# Designing a minibinder for SoxY

The binding site on the sulfur oxidation protein SoxY, from Gammaproteobacteria, poses a mixed chemical problem. Greasy phenylalanines and leucines lie among charged arginines and glutamates, spread over helices, strands and loops. A binder has to cover nonpolar surface while finding partners for the polar groups it buries.

Target sequence: MQGTLTRRRFSQAILAFAALATVPLRVFARNDEAFKAVNTDEAMKALFGDKPMTVDDSFEFKVPDIAEDGSIVPVTVSTEMEGVKSISLLVDANPNPLSARFHFMPGAVPEFKTRIKMGESSDVRAVIETADALYVSTKNVKVTLGGCGG

Starting minibinder, 84 residues: LEERIEALLARLEELTAENAEQYPQFMEDYLEARREEFAELDAKLDEVAETGDPEVMAEVEAILDRLIRLLYVYAIEQNPNYNQ

All structures and binding outcomes here are computed predictions, not measurements. Each mutant is made from, and compared with, the best design so far, called the parent. The binder has three helices, then a loop, a strand and a tail. Residues are the binder's unless marked as the target's.

## Ala17→Thr

Problem: What does a branched, polar side chain do here in the first helix?

Solution: Predicted affinity is about the same, and the parent stays. Alanine only grazes target Leu20, and threonine finds no lasting partner.

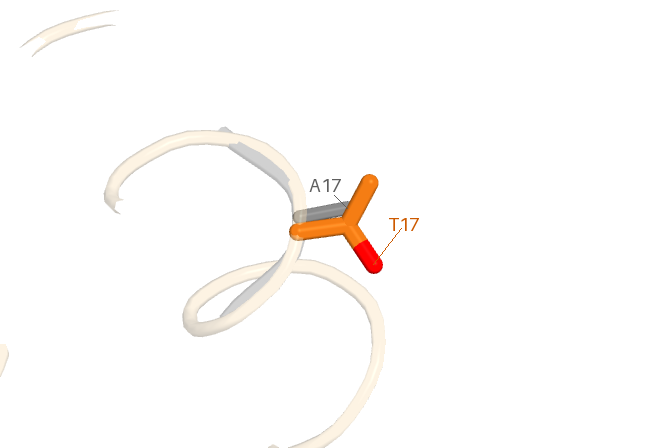
Ala17→Thr, with the old binder overlaid on the new pose, shows the old side chain in gray and the new in orange; target residues, blue elsewhere, are too distant to draw. Dashes in these pictures mark polar contacts in a single prediction; the text follows the consensus of the predictions, so the two can differ.

## Glu21→Ala, Asp42→Glu, Tyr72→Pro

Problem: How do two helix mutations and a loop proline fare together?

Solution: Predicted affinity falls sharply, and the mutant cannot be placed reliably. In the parent, Glu21 rests against target Leu25, Asp42 skims target Arg7 and Phe10, and Tyr72 shares a backbone hydrogen bond with target Met105. Proline has no amide hydrogen and could disrupt that pairing, although this mutant cannot isolate the cause.

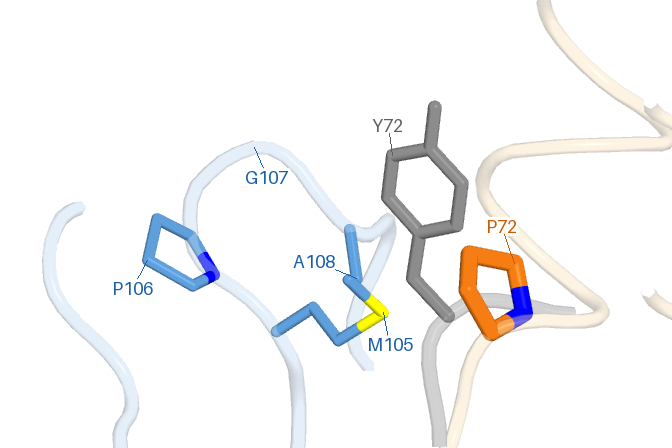
Tyr72→Pro beside target Met105, Pro106, Gly107 and Ala108.

## Val73→Glu, Glu77→Phe, Gln78→Phe

Problem: What follows from a charge in the loop and two rings on the strand?

Solution: The mutant is predicted to bind far worse, with no dependable pose. The parent's Val73 touches target Phe104, while Glu77 forms a salt bridge with target Arg101 and hydrogen bonds with target Asn31 and His103. Gln78 makes only glancing contacts. Charging a greasy contact and making a polar one greasy could both do harm.

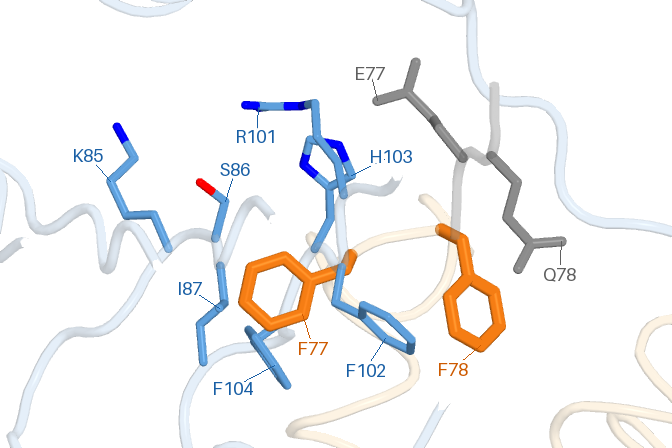
Glu77→Phe and Gln78→Phe, overlaid on the parent's pose, near target Lys85 to Ile87 and Arg101 to Phe104.

## Ala20→Arg

Problem: Does a long, positive side chain suit this first-helix position?

Solution: The predicted effect is neutral, so the parent stays. Alanine sits against target Phe17, which arginine only brushes. A new contact between Thr16 and target Ile14 may compensate.

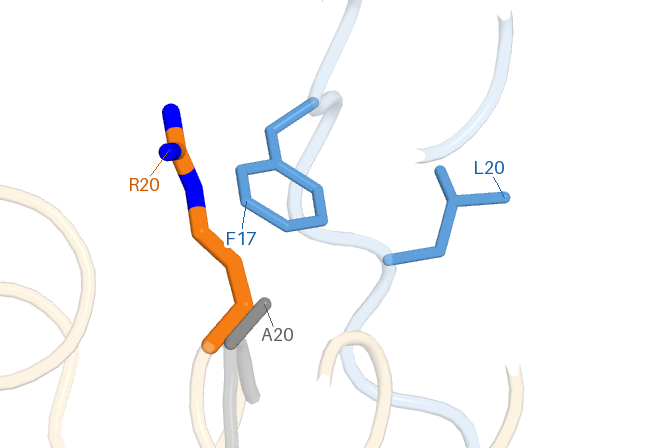
Ala20→Arg with target Phe17 and Leu20.

## Glu21→Met, Phe26→Tyr, Leu45→Val

Problem: How does the binder respond to these changes in its first two helices?

Solution: Predicted affinity is lower. Met21 keeps the contact with target Leu25 and adds target Leu20, Tyr26 meets target Phe102 as phenylalanine does, and Val45 grazes target Thr6. These contacts do not explain the decline.

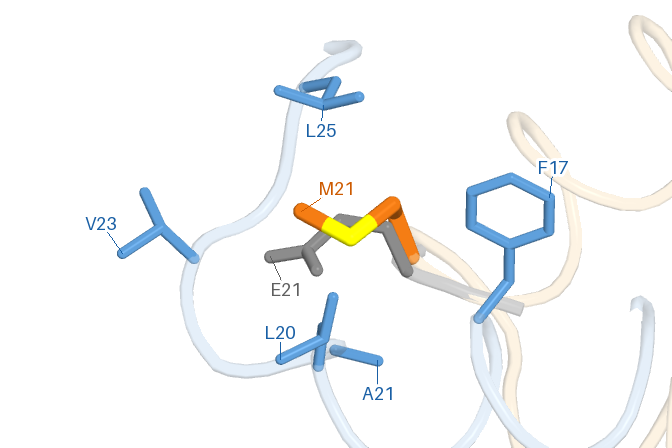
Glu21→Met among target Phe17, Leu20, Val23 and Leu25.

## Val73→Ser

Problem: What happens when this loop residue becomes small and polar?

Solution: Predicted affinity falls steeply, and no reliable complex emerges. Valine's methyl groups lie against target Phe104. Serine offers less surface and a hydroxyl that is costly to bury, which suggests that this spot needs a nonpolar side chain. The earlier mutant containing Glu73 fits that reading.

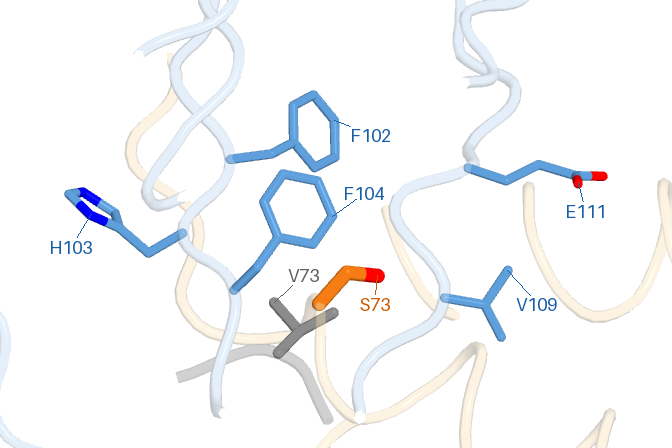
Val73→Ser near target Phe102, Phe104, Val109 and Glu111.

## Glu21→Gln

Problem: What comes of swapping a first-helix acid for its amide?

Solution: Predicted affinity rises, and this mutant becomes the parent. Glutamate leans on target Leu25, whereas glutamine lightly touches target Leu20, Thr22, Val23 and Pro24. A neutral group may suit this largely nonpolar stretch better, though the light contacts alone do not explain the gain.

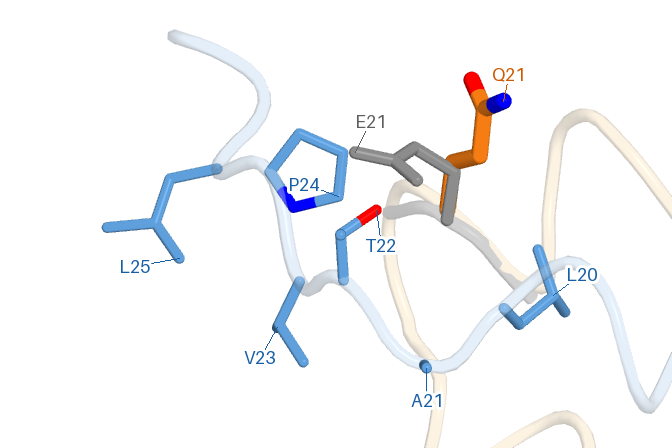
Glu21→Gln alongside target Leu20 to Leu25.

## Ala10→Glu

Problem: Does an extra negative charge on the first helix matter?

Solution: Predicted affinity is essentially unchanged, and the mutation is not kept. Neither side chain holds a steady contact with the target.

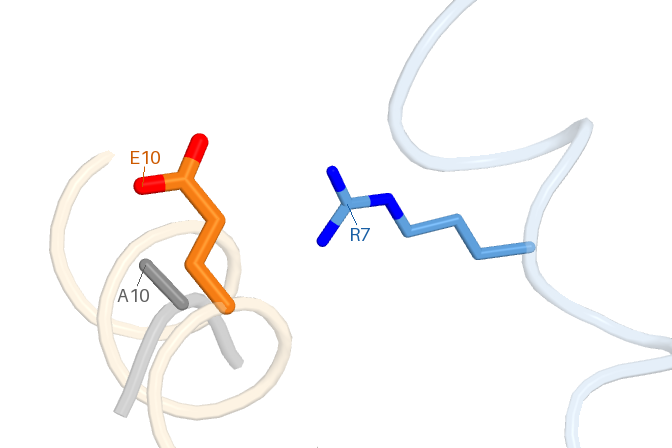
Ala10→Glu with target Arg7.

## Glu6→Arg, Pro24→Asp

Problem: What do a charge reversal in the first helix and an acid in the second do?

Solution: The pair is expected to hurt binding. Glu6 only skims target Arg9, and neither new residue engages the target. Elsewhere, Gln22 loses its packing and hydrogen bond with target Arg26, and Tyr74 leaves target Phe28, so the harm may be indirect.

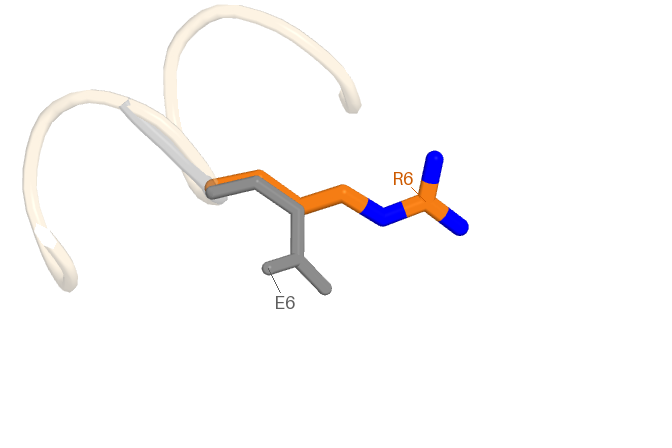
Glu6→Arg, with the old binder overlaid on the new pose and no target residue near enough to draw.

## Phe38→Tyr, Tyr74→Glu

Problem: How does a second-helix hydroxyl combine with an acid in place of a strand ring?

Solution: This mutant is predicted to bind better and becomes the parent. The pose shifts, and Tyr38 settles against target Phe10, where the parent's Phe38 has no steady contact. Glu74 gives up tyrosine's packing with target Phe28 and Met105 but keeps its backbone hydrogen bonds to target Arg26 and His103. The ring at 74 thus seems dispensable, though neither mutation can be credited alone.

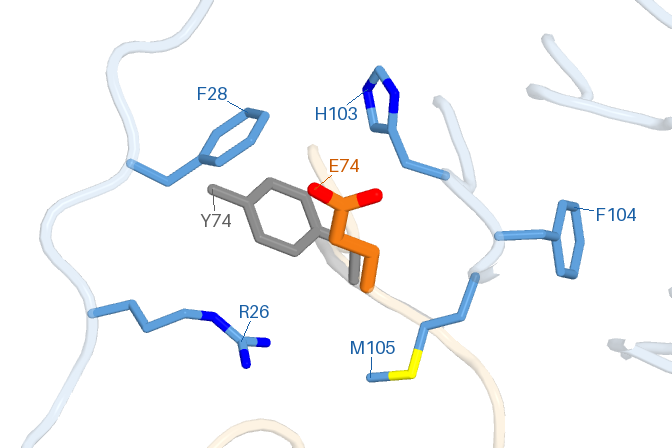
Tyr74→Glu with target Arg26, Phe28, His103 and Met105.

## Tyr72→Pro

Problem: What does the loop proline do by itself?

Solution: The predicted effect is strongly negative, leaving no trustworthy pose. Tyrosine covers target Met105, Gly107 and Ala108 and pairs with the backbone of target Met105. Proline removes the ring and the amide hydrogen and restricts the backbone, any of which could matter. This mutation may also account for the earlier triple mutant that contains it.

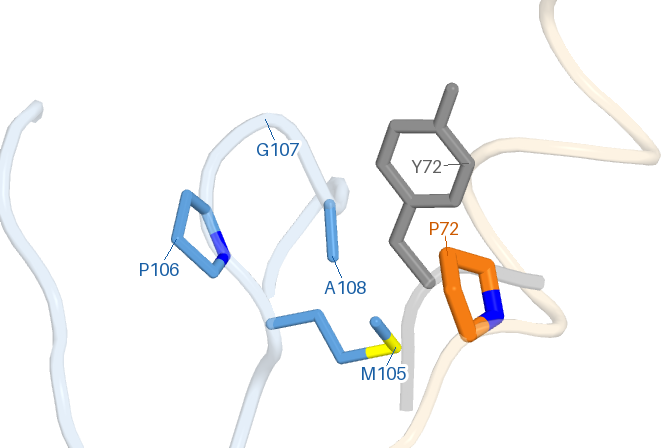
Tyr72→Pro next to target Met105 to Ala108.

## Glu77→Asn

Problem: How does a shorter, neutral side chain fare in the strand?

Solution: Predicted affinity is much lower. Glutamate reaches target Phe28, Arg30 and Phe35, hydrogen-bonds to target Asn31 and His103, and holds target Arg101 by both backbone pairing and a salt bridge. In a shifted pose, asparagine retains only target Phe35. It probably lacks the reach and charge to support that network.

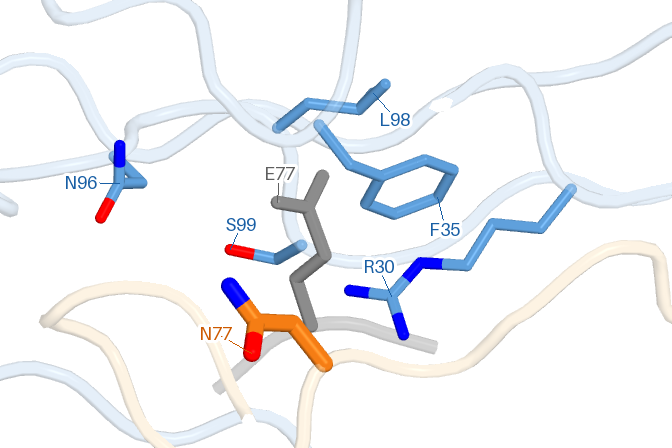
Glu77→Asn, with the old binder overlaid on the new pose, near target Arg30, Phe35, Leu98 and Ser99.

## Arg66→Lys, Tyr72→Val

Problem: What results from a different base in the third helix and a smaller loop residue?

Solution: Predicted affinity drops heavily. The pose moves, and Lys66 does not reproduce arginine's salt bridge with target Glu111. Val72 still touches target Met105 but loses the backbone bond to it, along with contacts to target Gly107 and Ala108. Either set of losses could be responsible.

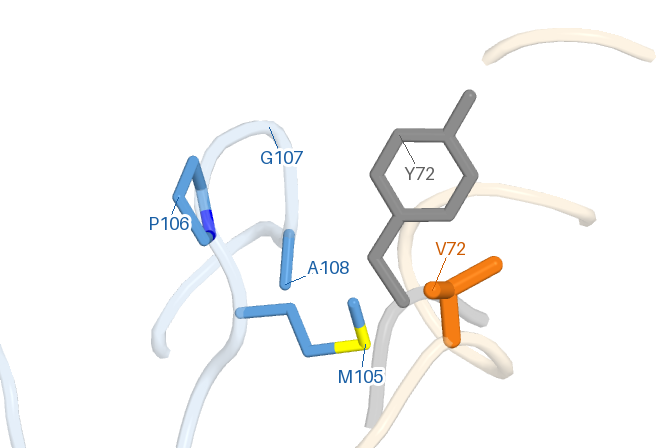
Tyr72→Val beside target Met105, Pro106, Gly107 and Ala108.

## Glu13→Gln, Glu14→Arg, Ala49→Lys

Problem: What happens when the first two helices become more positive?

Solution: Predicted affinity is higher, and all three mutations enter the parent. Unlike glutamate, Gln13 lies against target Phe17, while positions 14 and 49 still have no steady partner. As the pose shifts, Leu9 meets target Phe10, Ala17 meets target Ala18, and Glu18 forms a salt bridge with target Arg26. A better-seated first helix may explain the gain, but no single mutation is isolated.

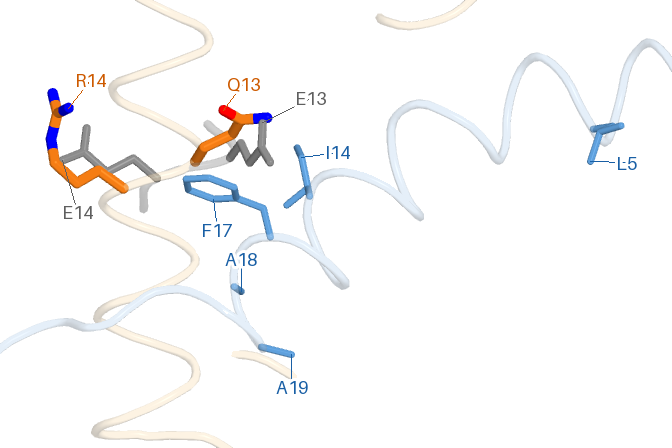
Glu13→Gln and Glu14→Arg near target Ile14, Phe17 and Ala18.

## Ala75→Pro, Glu77→Asp

Problem: How does the strand respond to a proline and a shorter acid?

Solution: These mutations are expected to hurt binding greatly. In the parent, Ala75 and Glu77 pair with the backbones of target His103 and Arg101. Both pairings vanish in a shifted pose, leaving Pro75 against target Phe102 and the Asp77 backbone bonded to target Arg30. Proline plausibly breaks the strand pairing, and aspartate may add to the damage.

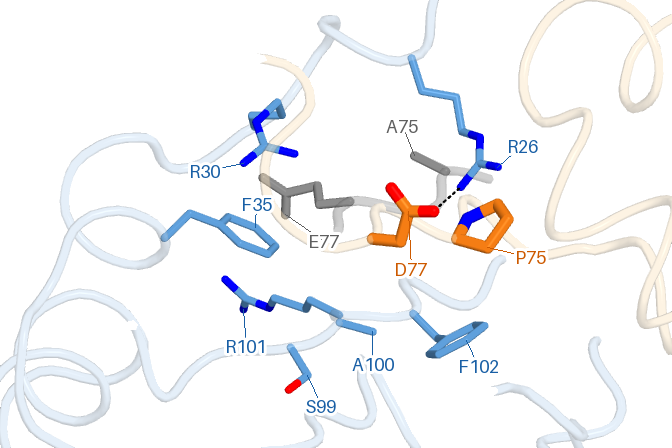
Ala75→Pro and Glu77→Asp with target Arg30, Phe35, Arg101 and Phe102.

## Arg69→Ile, Leu70→Trp, Tyr82→Asn

Problem: What do two nonpolar replacements in the third helix and an amide in the tail do?

Solution: The mutant is predicted to bind far worse, and its placement is uncertain. The parent's Arg69 hydrogen-bonds to target Gly107 and Val109, Leu70 fits against target Val109 and Glu111, and Tyr82 covers target Asn94 to Asn96 and Cys148. Tryptophan may crowd its site while the other replacements give up contacts, but their shares are unknown.

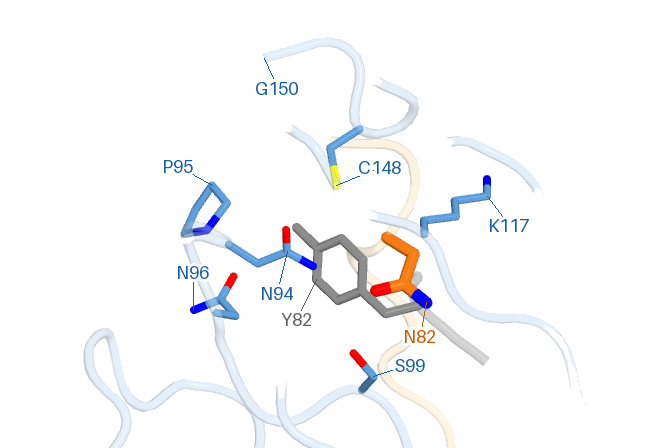
Tyr82→Asn among target Asn94, Pro95, Asn96, Lys117 and Cys148.

## Arg69→Lys, Glu74→Leu, Glu77→Asp

Problem: How do two charge-preserving swaps fare alongside a leucine in the strand?

Solution: Predicted affinity falls a long way. Lys69 keeps its backbone pairing with target Val109 but loses the hydrogen bond to target Gly107. Asp77 still bonds to target Arg101 and His103, yet no longer reaches target Asn31 or Phe28. Leu74 gains packing with target Phe28 and Phe104. The losses suggest that length and shape matter beyond charge, though the mutations are not tested separately.

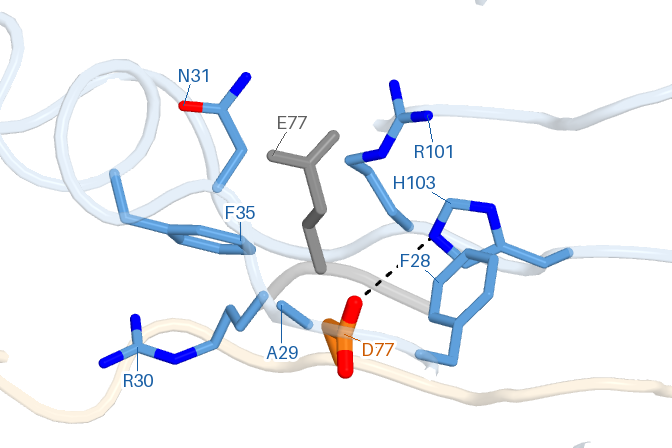
Glu77→Asp with target Phe28, Asn31, Arg101 and His103.

## Ala75→Gly, Gln78→Met

Problem: What if the strand loses a methyl group and gains a methionine?

Solution: Predicted affinity holds roughly level, and the parent stays. Gly75 loses alanine's packing with target Phe28 and His103 but preserves the backbone bond to the latter. Met78 trades a backbone bond to target Arg30 for packing with target Ala100. Backbone pairing may matter more at 75 than the methyl group does.

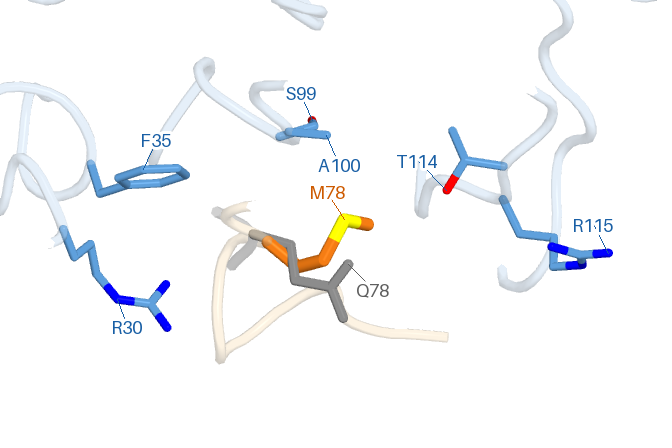
Gln78→Met near target Arg30, Phe35, Ala100 and Thr114.

## Phe26→Trp, Arg69→Tyr, Asn83→His

Problem: What comes of new rings in the second helix, third helix and tail?

Solution: The predicted effect is severely negative, with no convincing pose. In the parent, Phe26 touches target Phe112, Arg69 bonds to target Gly107 and Val109, and Asn83 bonds to target Ser99, Thr114 and Arg115. Bulky rings may fit these sites poorly, but the cause cannot be assigned.

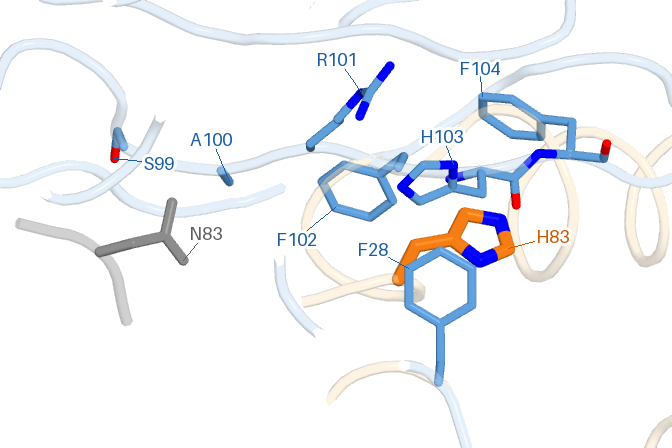
Asn83→His, overlaid on the parent's pose, near target Phe28 and Ser99 to Phe104.

## The final design

The best design carries Glu13→Gln, Glu14→Arg, Glu21→Gln, Phe38→Tyr, Ala49→Lys and Tyr74→Glu, and is predicted to bind far better than the starting one.

Final sequence: LEERIEALLARLQRLTAENAQQYPQFMEDYLEARREEYAELDAKLDEVKETGDPEVMAEVEAILDRLIRLLYVEAIEQNPNYNQ

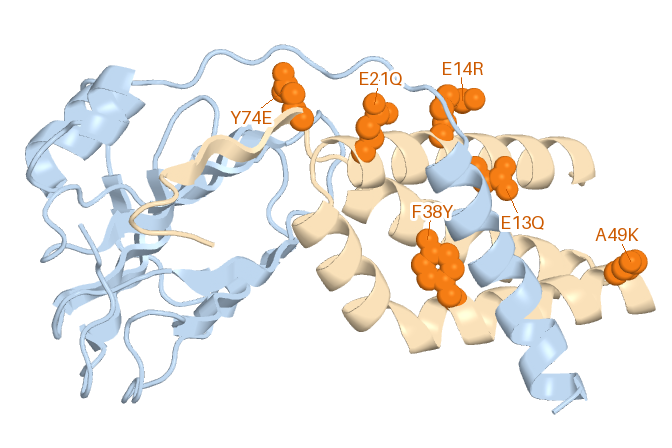
The final complex, with the target pale blue, the binder pale orange and side chains that differ from the start as orange spheres.

## What SoxY wants from a binder

The predictions favor a binder that pairs its backbone with the target's, joining Arg69, Tyr72, Ala75, Glu77 and Asn79 to target Val109, Met105, His103, Arg101 and Ser99, respectively. Single mutations give the clearest guidance on side chains: nonpolar valine at 73 against target Phe104, and a long acid at 77 that reaches target Asn31 and His103. Combined mutations suggest, less firmly, keeping Arg69, Leu70, the rings of Tyr72 and Tyr82, and the amide of Asn83. Positions 74 and 78 appear more tolerant.

Along the helices, the predictions favor neutral glutamine at 21, which in the final design lies against target Val23 and Leu25. Gln13 and Tyr38 cover target Phe17 and Phe10, although each arrives with other mutations.

The predictions argue against proline in the pairing segment, a polar residue at 73 and a shorter side chain at 77. Swaps that preserve charge also call for caution, since every mutant with aspartate at 77, or lysine at 66 or 69, is predicted to bind far worse.